The target is a putative pre-16S rRNA nuclease from Caldanaerobacter subterraneus subsp. tengcongensis, or possibly one domain of it. The binding site combines a short strand and its adjoining loop with a largely helical surface, where hydrophobic side chains lie among polar and charged ones. The binder is a nanobody.

Target sequence: MRVLGLDVGDKTIGVAISDVSSTIAQGITTIRRKSFVEDVKAIEEIVKKYSVEKVVVGLPKNMNGSIGPQGEKVIKFGEKLREVLRIPVVFWDERLTTLQAERFLIEGVDMSRGKRKKVIDKLAATIILQSYLDSQKNS

Starting nanobody: QVQLQESGGGLVQPGGSLRLSCAASGSISSLSNMGWYRQAPGKQREPVAISFFYGYLYYAEPVKGRFTISRDNAQNKVYLQMNSLKPEDTAVYYCWLHDFEDPEESWGQGTQVTVSS

Modelled complex:
Amino acid sequence: MRVLGLDVGDKTIGVAISDVSSTIAQGITTIRRKSFVEDVKAIEEIVKKYSVEKVVVGLPKNMNGSIGPQGEKVIKFGEKLREVLRIPVVFWDERLTTLQAERFLIEGVDMSRGKRKKVIDKLAATIILQSYLDSQKNS
Amino acid sequence: QVQLQESGGGLVQPGGSLRLSCAASGSISSLSNMGWYRQAPGKQREPVAISFFYGYLYYAEPVKGRFTISRDNAQNKVYLQMNSLKPEDTAVYYCWLHDFEDPEESWGQGTQVTVSS
């Protein structure tokens, strides 16, 4: 089954997708947010195009594990996605994923700051989804 | 365009070792994931080991502790060291490359690995 991973930010949504065996995550696009309705519709089109059967949404938490205002927005968005898509939508802890993505791009890959920003959202979504997929095979 | 050429397959006894090699040529991005898939007769192609450009290493559960992926970015090569081989490892092994910013995947032609006494 294909699984979709989302990094829901204020201005953009990073999108990653799994292979058909739910093993390897890859980034596919970044959605520039417009409105709640338009954002959900864009995700629905991707779900249909790739025959996605589950959506994983990164859940930003405070370092102590509590849910802050951004996490509450993400939960509301994910709950609406579940209602519209009628497929499982699960939340996955994304603490430090953006920092991890930046660190890998700065330390592991020599690229310009401008290109780095274009890649970060897709990479964050990829790391979220890959972490989820790995947890399902080991637990 | 990226071209992938595998080598190092063959026939080996159970418990033996093989080292697969893949050379990539063409326009290869620094954001490329590289790795190995395999396909046994009558089964779907499955990932075996992947070296992600951001440092993460994936291993399929059946090969953990026995197989080691490594890569030489200067030569655009990826290797799979396969130790303690079992009959269940018999498959065609494919080199795989995916540029993180390109939706298309690249595949080698495959190399046969046969583990039999």

Residues are numbered sequentially along each chain, not by an antibody scheme. All structures and binding effects here are model predictions, and experiments might show otherwise. Each variant is made from and compared with the template, the best design so far, which is initially the starting nanobody.

## Variant 1

The binder's Leu31, in CDR1, rests against target Val109 and Met111, and its Tyr54, in CDR2, against target Phe104 and Leu123. With tyrosine in place of Leu31 and valine in place of Tyr54, how well does it bind?

Result: Probably less well than before. The model cannot place this variant reliably. Both substitutions reshape hydrophobic contacts, but their effects cannot be separated. The template stays.

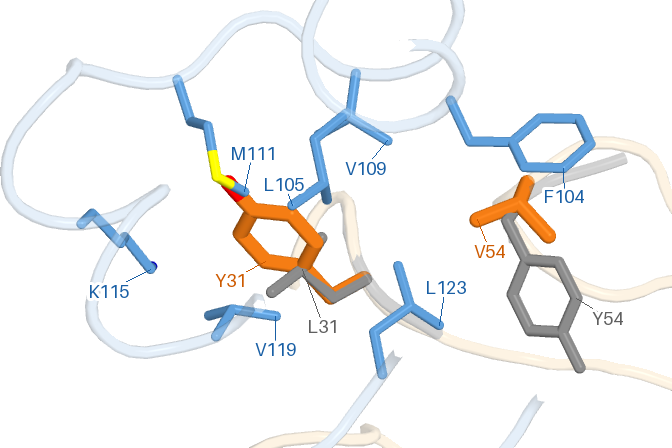
Tyr31 and Val54 overlaid on the template's pose near target Phe104, Val109, Met111 and Leu123, with old side chains gray, new ones orange and target residues blue. Throughout, dashed lines are the polar contacts of just the one model drawn; the text counts only contacts that most of the models share.

## Variant 2

In CDR2, Ile50 touches target Ile24, Tyr54 meets Phe104 and Leu123, and Tyr56 lies against Gln130 while hydrogen-bonding to Asp134. Does affinity gain from leucine in place of both Ile50 and Tyr54, with isoleucine in place of Tyr56?

Result: No, predicted affinity falls, and no dependable pose emerges. Isoleucine has no hydroxyl to offer Asp134, which may contribute. The template is kept.

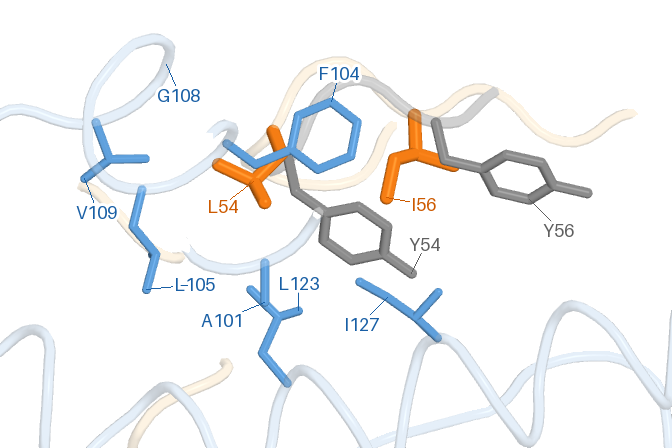
Leu54 and Ile56 overlaid on the template's pose, with target Phe104, Leu123 and Ile127.

## Variant 3

The binder's Ser32 makes no lasting contact, Phe52 touches target Ile24, and Tyr54 meets Phe104 and Leu123. What happens to complex formation with aspartate in place of Ser32, tyrosine in place of Phe52 and phenylalanine in place of Tyr54?

Result: It is predicted to be disfavoured. The aromatic swaps only add or remove a hydroxyl, and aspartate adds a charge, but with the pose uncertain the cause is unclear. None is carried forward.

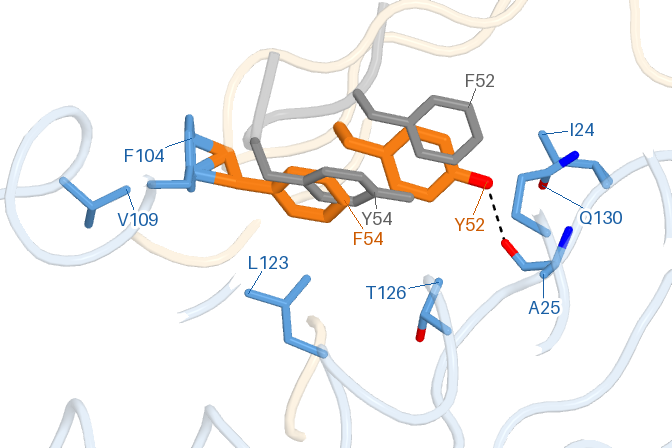
Tyr52 and Phe54, with target Ile24, Phe104 and Leu123.

## Variant 4

Phe100, in CDR3, sits among target Gly27, Val119, Lys122 and Leu123, the last of which Tyr54 shares along with its contact to Phe104. Do leucine in place of Tyr54 and serine in place of Phe100 make a stronger binder?

Result: No, it is predicted to be weaker, with no well-defined pose. Small, polar serine probably covers this hydrophobic patch poorly, though Leu54 may share the blame. The template stands.

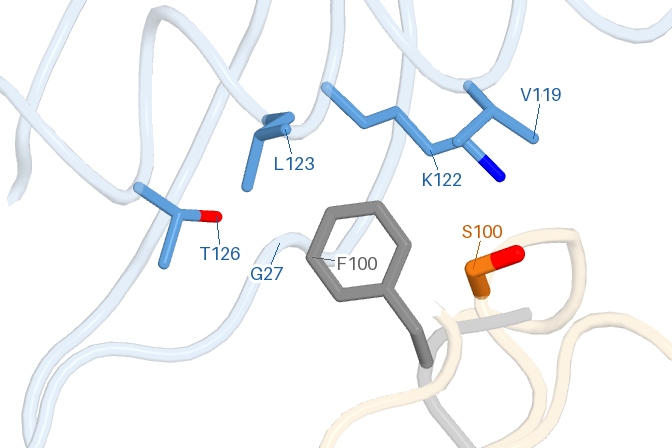
Serine in place of Phe100, with target Gly27, Val119, Lys122 and Leu123.

## Variant 5

The binder's Ser30 grazes target Val109, Leu31 contacts Val109 and Met111, and Phe52 contacts Ile24. Do phenylalanine in place of Ser30, valine in place of Leu31 and histidine in place of Phe52 improve, impair or maintain binding?

Result: They likely impair it. No trustworthy arrangement of the complex appears, so contacts cannot identify which substitution is responsible. The template is unchanged.

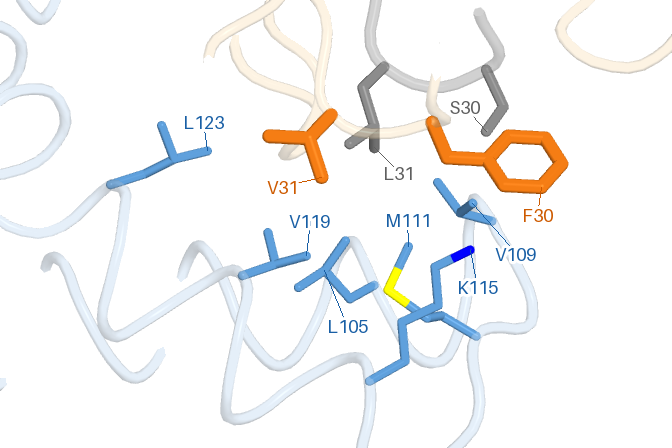
Phe30 and Val31, with target Leu105, Val109 and Met111.

## Variant 6

The binder's Phe52 leans on target Ile24, and its Phe100 on Gly27, Val119, Lys122 and Leu123. Is binding up, down or flat with isoleucine in place of Phe52 and tyrosine in place of Phe100?

Result: Down, by prediction, and the docking is uncertain. A hydroxyl at position 100 may be awkward in largely nonpolar surroundings, or the lost ring at 52 may matter. Both are dropped.

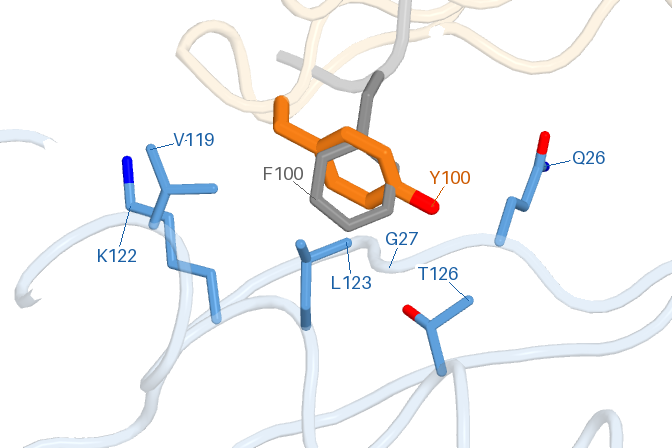
Tyrosine in place of Phe100, with target Gly27, Val119, Lys122 and Leu123.

## Variant 7

The binder's Leu31 touches target Val109 and Met111, while His98, in CDR3, lies against Gln26 and hydrogen-bonds to it. With valine in place of Leu31 and tyrosine in place of His98, how well does it bind?

Result: Probably far better than before. Val31 keeps the Met111 contact. Tyr98 still lies against Gln26 but hydrogen-bonds to the backbone of Gly27. Elsewhere, the binder's Asn33 bonds to Gln26, the backbone of its Glu101 bonds to Lys122, and its Pro103 meets Ile28. Tyrosine's longer reach may anchor CDR3 on the strand, though Val31 could also contribute. This becomes the template.

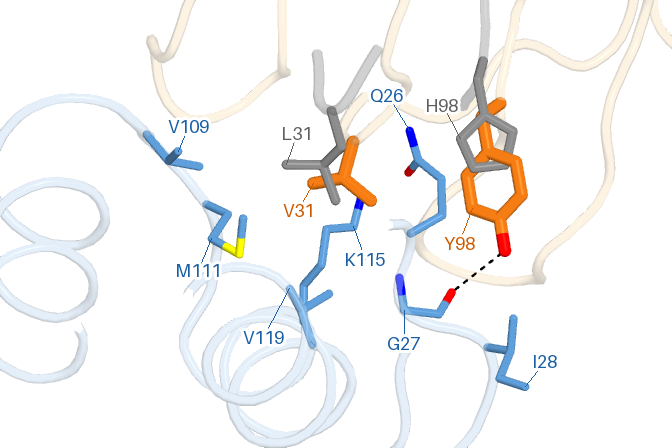
Val31 and Tyr98, with target Gln26, Gly27, Ile28 and Met111.

## Variant 8

The binder's Val31 touches target Met111, and Phe52 is the CDR2 ring that started out against Ile24. Does affinity gain from isoleucine in place of Val31 and histidine in place of Phe52?

Result: No, predicted affinity is about the same. Ile31 reaches Val109 and Val119 as well as Met111, while His52 only skims Ile24, Ala25 and Gln26. A gain and a loss may cancel, or both may be neutral. The template stays.

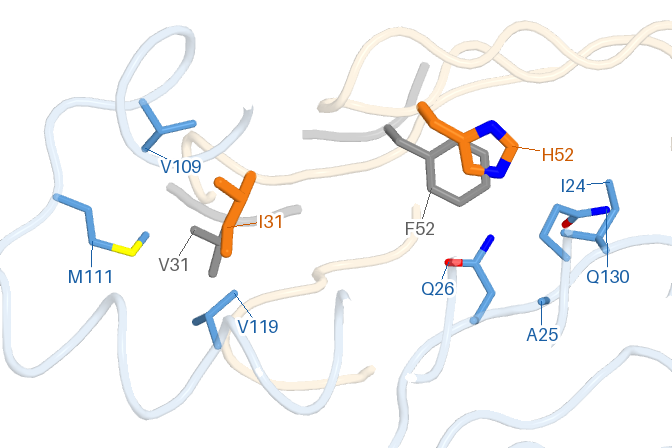
Ile31 and His52, with target Ile24, Gln26, Val109, Met111 and Val119.

## Variant 9

In CDR3, Trp96 rests on target Gln26. Phe100 contacts Gly27, Val119, Lys122, Leu123 and Thr126, and its backbone hydrogen-bonds to Lys122. What happens to complex formation with tyrosine in place of Trp96 and isoleucine in place of Phe100?

Result: It is predicted to be favoured. Tyr96 hydrogen-bonds to Gln26, and Ile100 keeps the Lys122 bond and the Leu123 contact. The binder's Phe52 gains contact with Thr126 and Gln130. The new bond may help, and the smaller isoleucine may let CDR2 settle against the helix. Both enter the template.

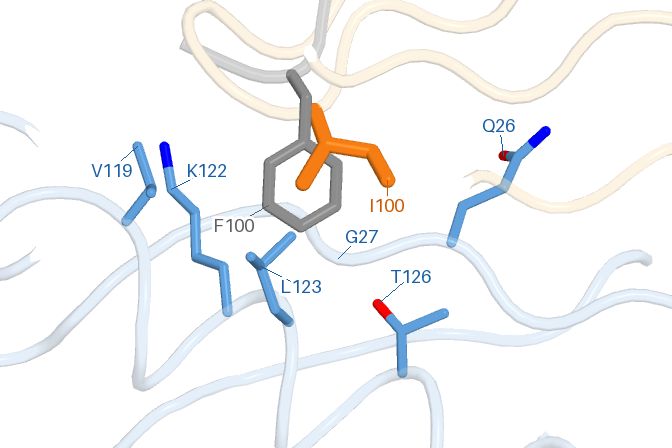
Isoleucine in place of Phe100, with target Val119, Lys122, Leu123 and Thr126.

## Variant 10

The binder's Tyr98 lies on target Gln26 and bonds to the Gly27 backbone, while Ile100 touches Leu123 and bonds through its backbone to Lys122. Do histidine in place of Tyr98 and phenylalanine in place of Ile100 make a stronger binder?

Result: No, it is predicted to be far weaker, and the pose loses its definition. Both are reversions. Since Phe100 sat in a well-defined complex alongside Tyr98, losing the tyrosine is the likelier cause. The template is kept.

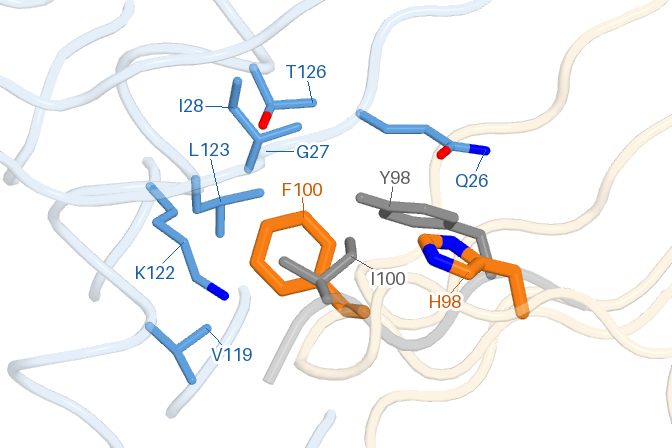
His98 and Phe100, with target Gln26, Gly27, Lys122 and Leu123.

## Variant 11

Tyr96 and Glu105, both in CDR3, hydrogen-bond to target Gln26. Do tryptophan in place of Tyr96 and lysine in place of Glu105 improve, impair or maintain binding?

Result: They likely impair it. Trp96 rests against Gln26 without bonding, and Lys105 hardly reaches it. This suggests that the glutamine's amide benefits from well-placed polar partners, though neither loss is isolated. The template stands.

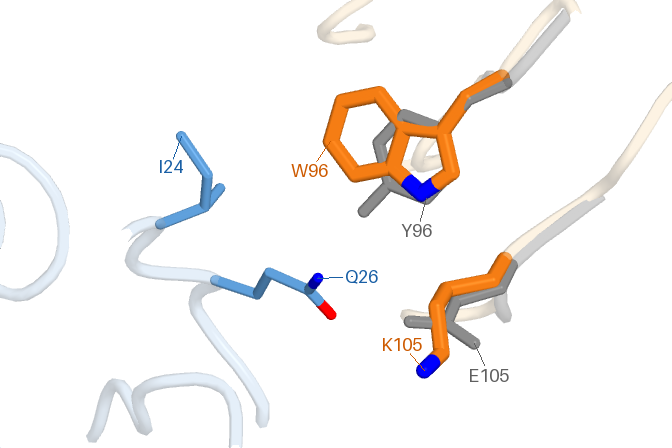
Trp96 and Lys105, with target Ile24 and Gln26.

## Variant 12

In CDR2, Phe53 contacts target Phe104, Leu123, Thr126 and Ile127. In CDR3, Glu101 forms a salt bridge with Lys115, touches Val119 and bonds through its backbone to Lys122. Is binding up, down or flat with methionine in place of Phe53 and arginine in place of Glu101?

Result: Down, by prediction. Met53 retains only Phe104 and Leu123, and Arg101 only Val119. New contacts from the binder's Val31 to Val109 and Ile100 to Lys122 do not compensate. A positive charge near the target's lysines is plausibly unwelcome, as is losing the backbone bond. Neither substitution is kept.

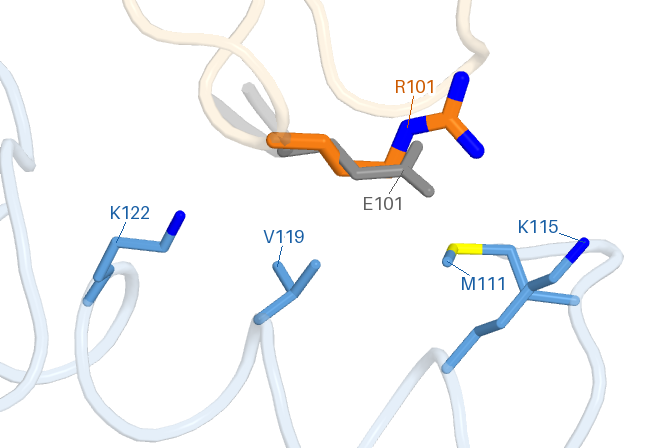
Arginine in place of Glu101, with target Lys115, Val119 and Lys122.

## Variant 13

The binder's Val31 now sits against target Phe104, Met111 and Leu123, and Tyr58, in CDR2, against Thr23 and Ile24. With glutamine in place of Val31 and serine in place of Tyr58, how well does it bind?

Result: Probably far less well than before, with no credible pose. Both put polar side chains where nonpolar surface met the target, which may explain the loss. The template is unchanged.

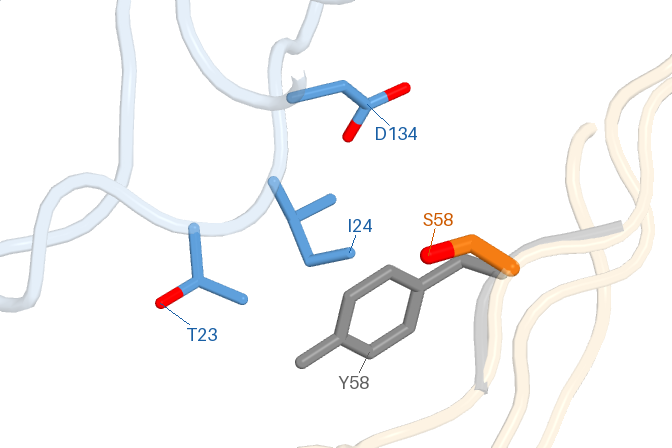
Serine in place of Tyr58, overlaid on the template's pose, with target Thr23, Ile24 and Asp134.

## Variant 14

Again the binder's Val31 faces target Phe104, Met111 and Leu123, and Tyr58 faces Thr23 and Ile24. Does affinity gain from tyrosine in place of Val31 and valine in place of Tyr58?

Result: No, predicted affinity stays about level. Tyr31 spreads over Leu105, Val109, Met111 and Val119, and Val58 touches Ile24 and Gln130. The binder's Pro47 gains Asp19, Ile100 and Pro103 gain Lys122, and Tyr54 leaves Ile127. Beside variant 13, this suggests that nonpolar surface matters more here than exact size. The template stays.

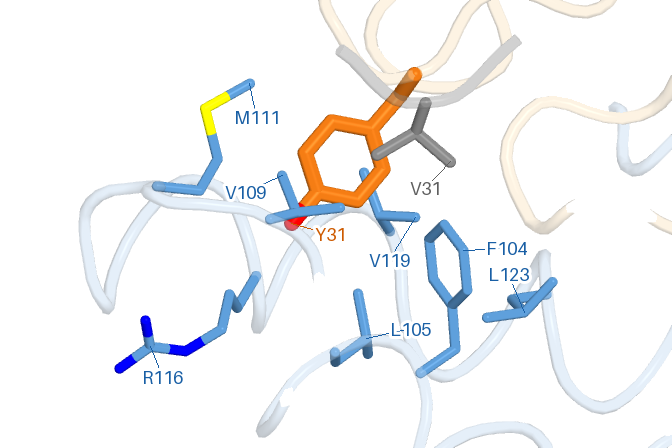
Tyrosine in place of Val31, with target Leu105, Val109, Met111 and Val119.

## Variant 15

The binder's Phe53 contacts target Phe104, Leu123, Thr126 and Ile127, and Tyr54 touches Ile127. Glu101 pairs with Lys115, touches Val119 and bonds through its backbone to Lys122. What happens to complex formation with leucine in place of both Phe53 and Glu101, and glycine in place of Tyr54?

Result: It is predicted to be favoured. Leu53 holds Phe104 and Leu123, while Gly54 just brushes Phe104. Leu101 gives up the salt bridge but lies against Lys115 and Val119 and keeps the backbone bond. The binder's Val31 gains Val109 and Val119, Phe52 gains Ile127, and Ile50 leaves Ile24.

A slimmer CDR2 may let its neighbours fit closer, and leucine may suit the lysine's hydrocarbon stem, but no substitution earns the credit alone. The earlier losses involving position 54 evidently do not make its tyrosine essential. This becomes the template.

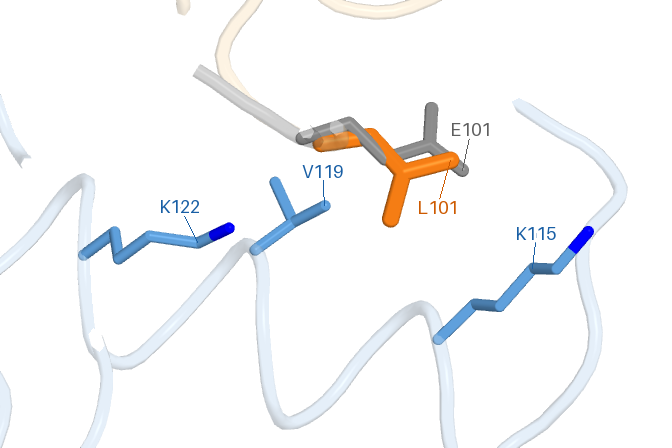
Leucine in place of Glu101, with target Lys115, Val119 and Lys122.

## The best design

Variant 15 is the best overall, carrying Val31, Leu53, Gly54, Tyr96, Tyr98, Ile100 and Leu101. It is predicted to bind far better than the starting nanobody, with a confidently modelled interface.

Final sequence: QVQLQESGGGLVQPGGSLRLSCAASGSISSVSNMGWYRQAPGKQREPVAISFLGGYLYYAEPVKGRFTISRDNAQNKVYLQMNSLKPEDTAVYYCYLYDILDPEESWGQGTQVTVSS

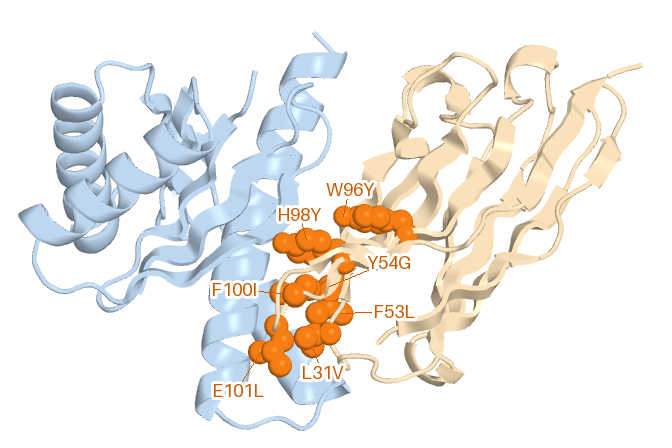
The whole final complex, with the target pale blue, the binder pale orange and side chains that differ from the start as orange spheres.

## What the target wants

At the target's strand, the predictions favor hydrogen-bonding partners: the binder's Tyr98 for the Gly27 backbone, and Tyr96 and Glu105 for Gln26. Tyr98 features in the largest gain, and its removal in one of the largest losses.

On the helical surface they favor moderately sized hydrophobic side chains. The binder's Val31 meets Val109, Met111 and Val119, and Leu53 meets Phe104 and Leu123. Ile100 and Leu101 cover Val119 while their backbones bond to Lys122, and the Lys115 salt bridge appears dispensable. Position 54 can be as small as glycine in this setting.

Around this core, the binder's Phe52 lies on Thr126, Ile127 and Gln130, and Tyr56 bonds to Asp134. Tyr58 and framework Pro47 cover Thr23 and Ile24, while framework Lys64 bonds to Asn138.

The predictions argue against histidine at 98, serine at 100, glutamine at 31 with serine at 58, and positive charges at 101 or 105. Each was tried alongside other substitutions, so these cautions are inferences.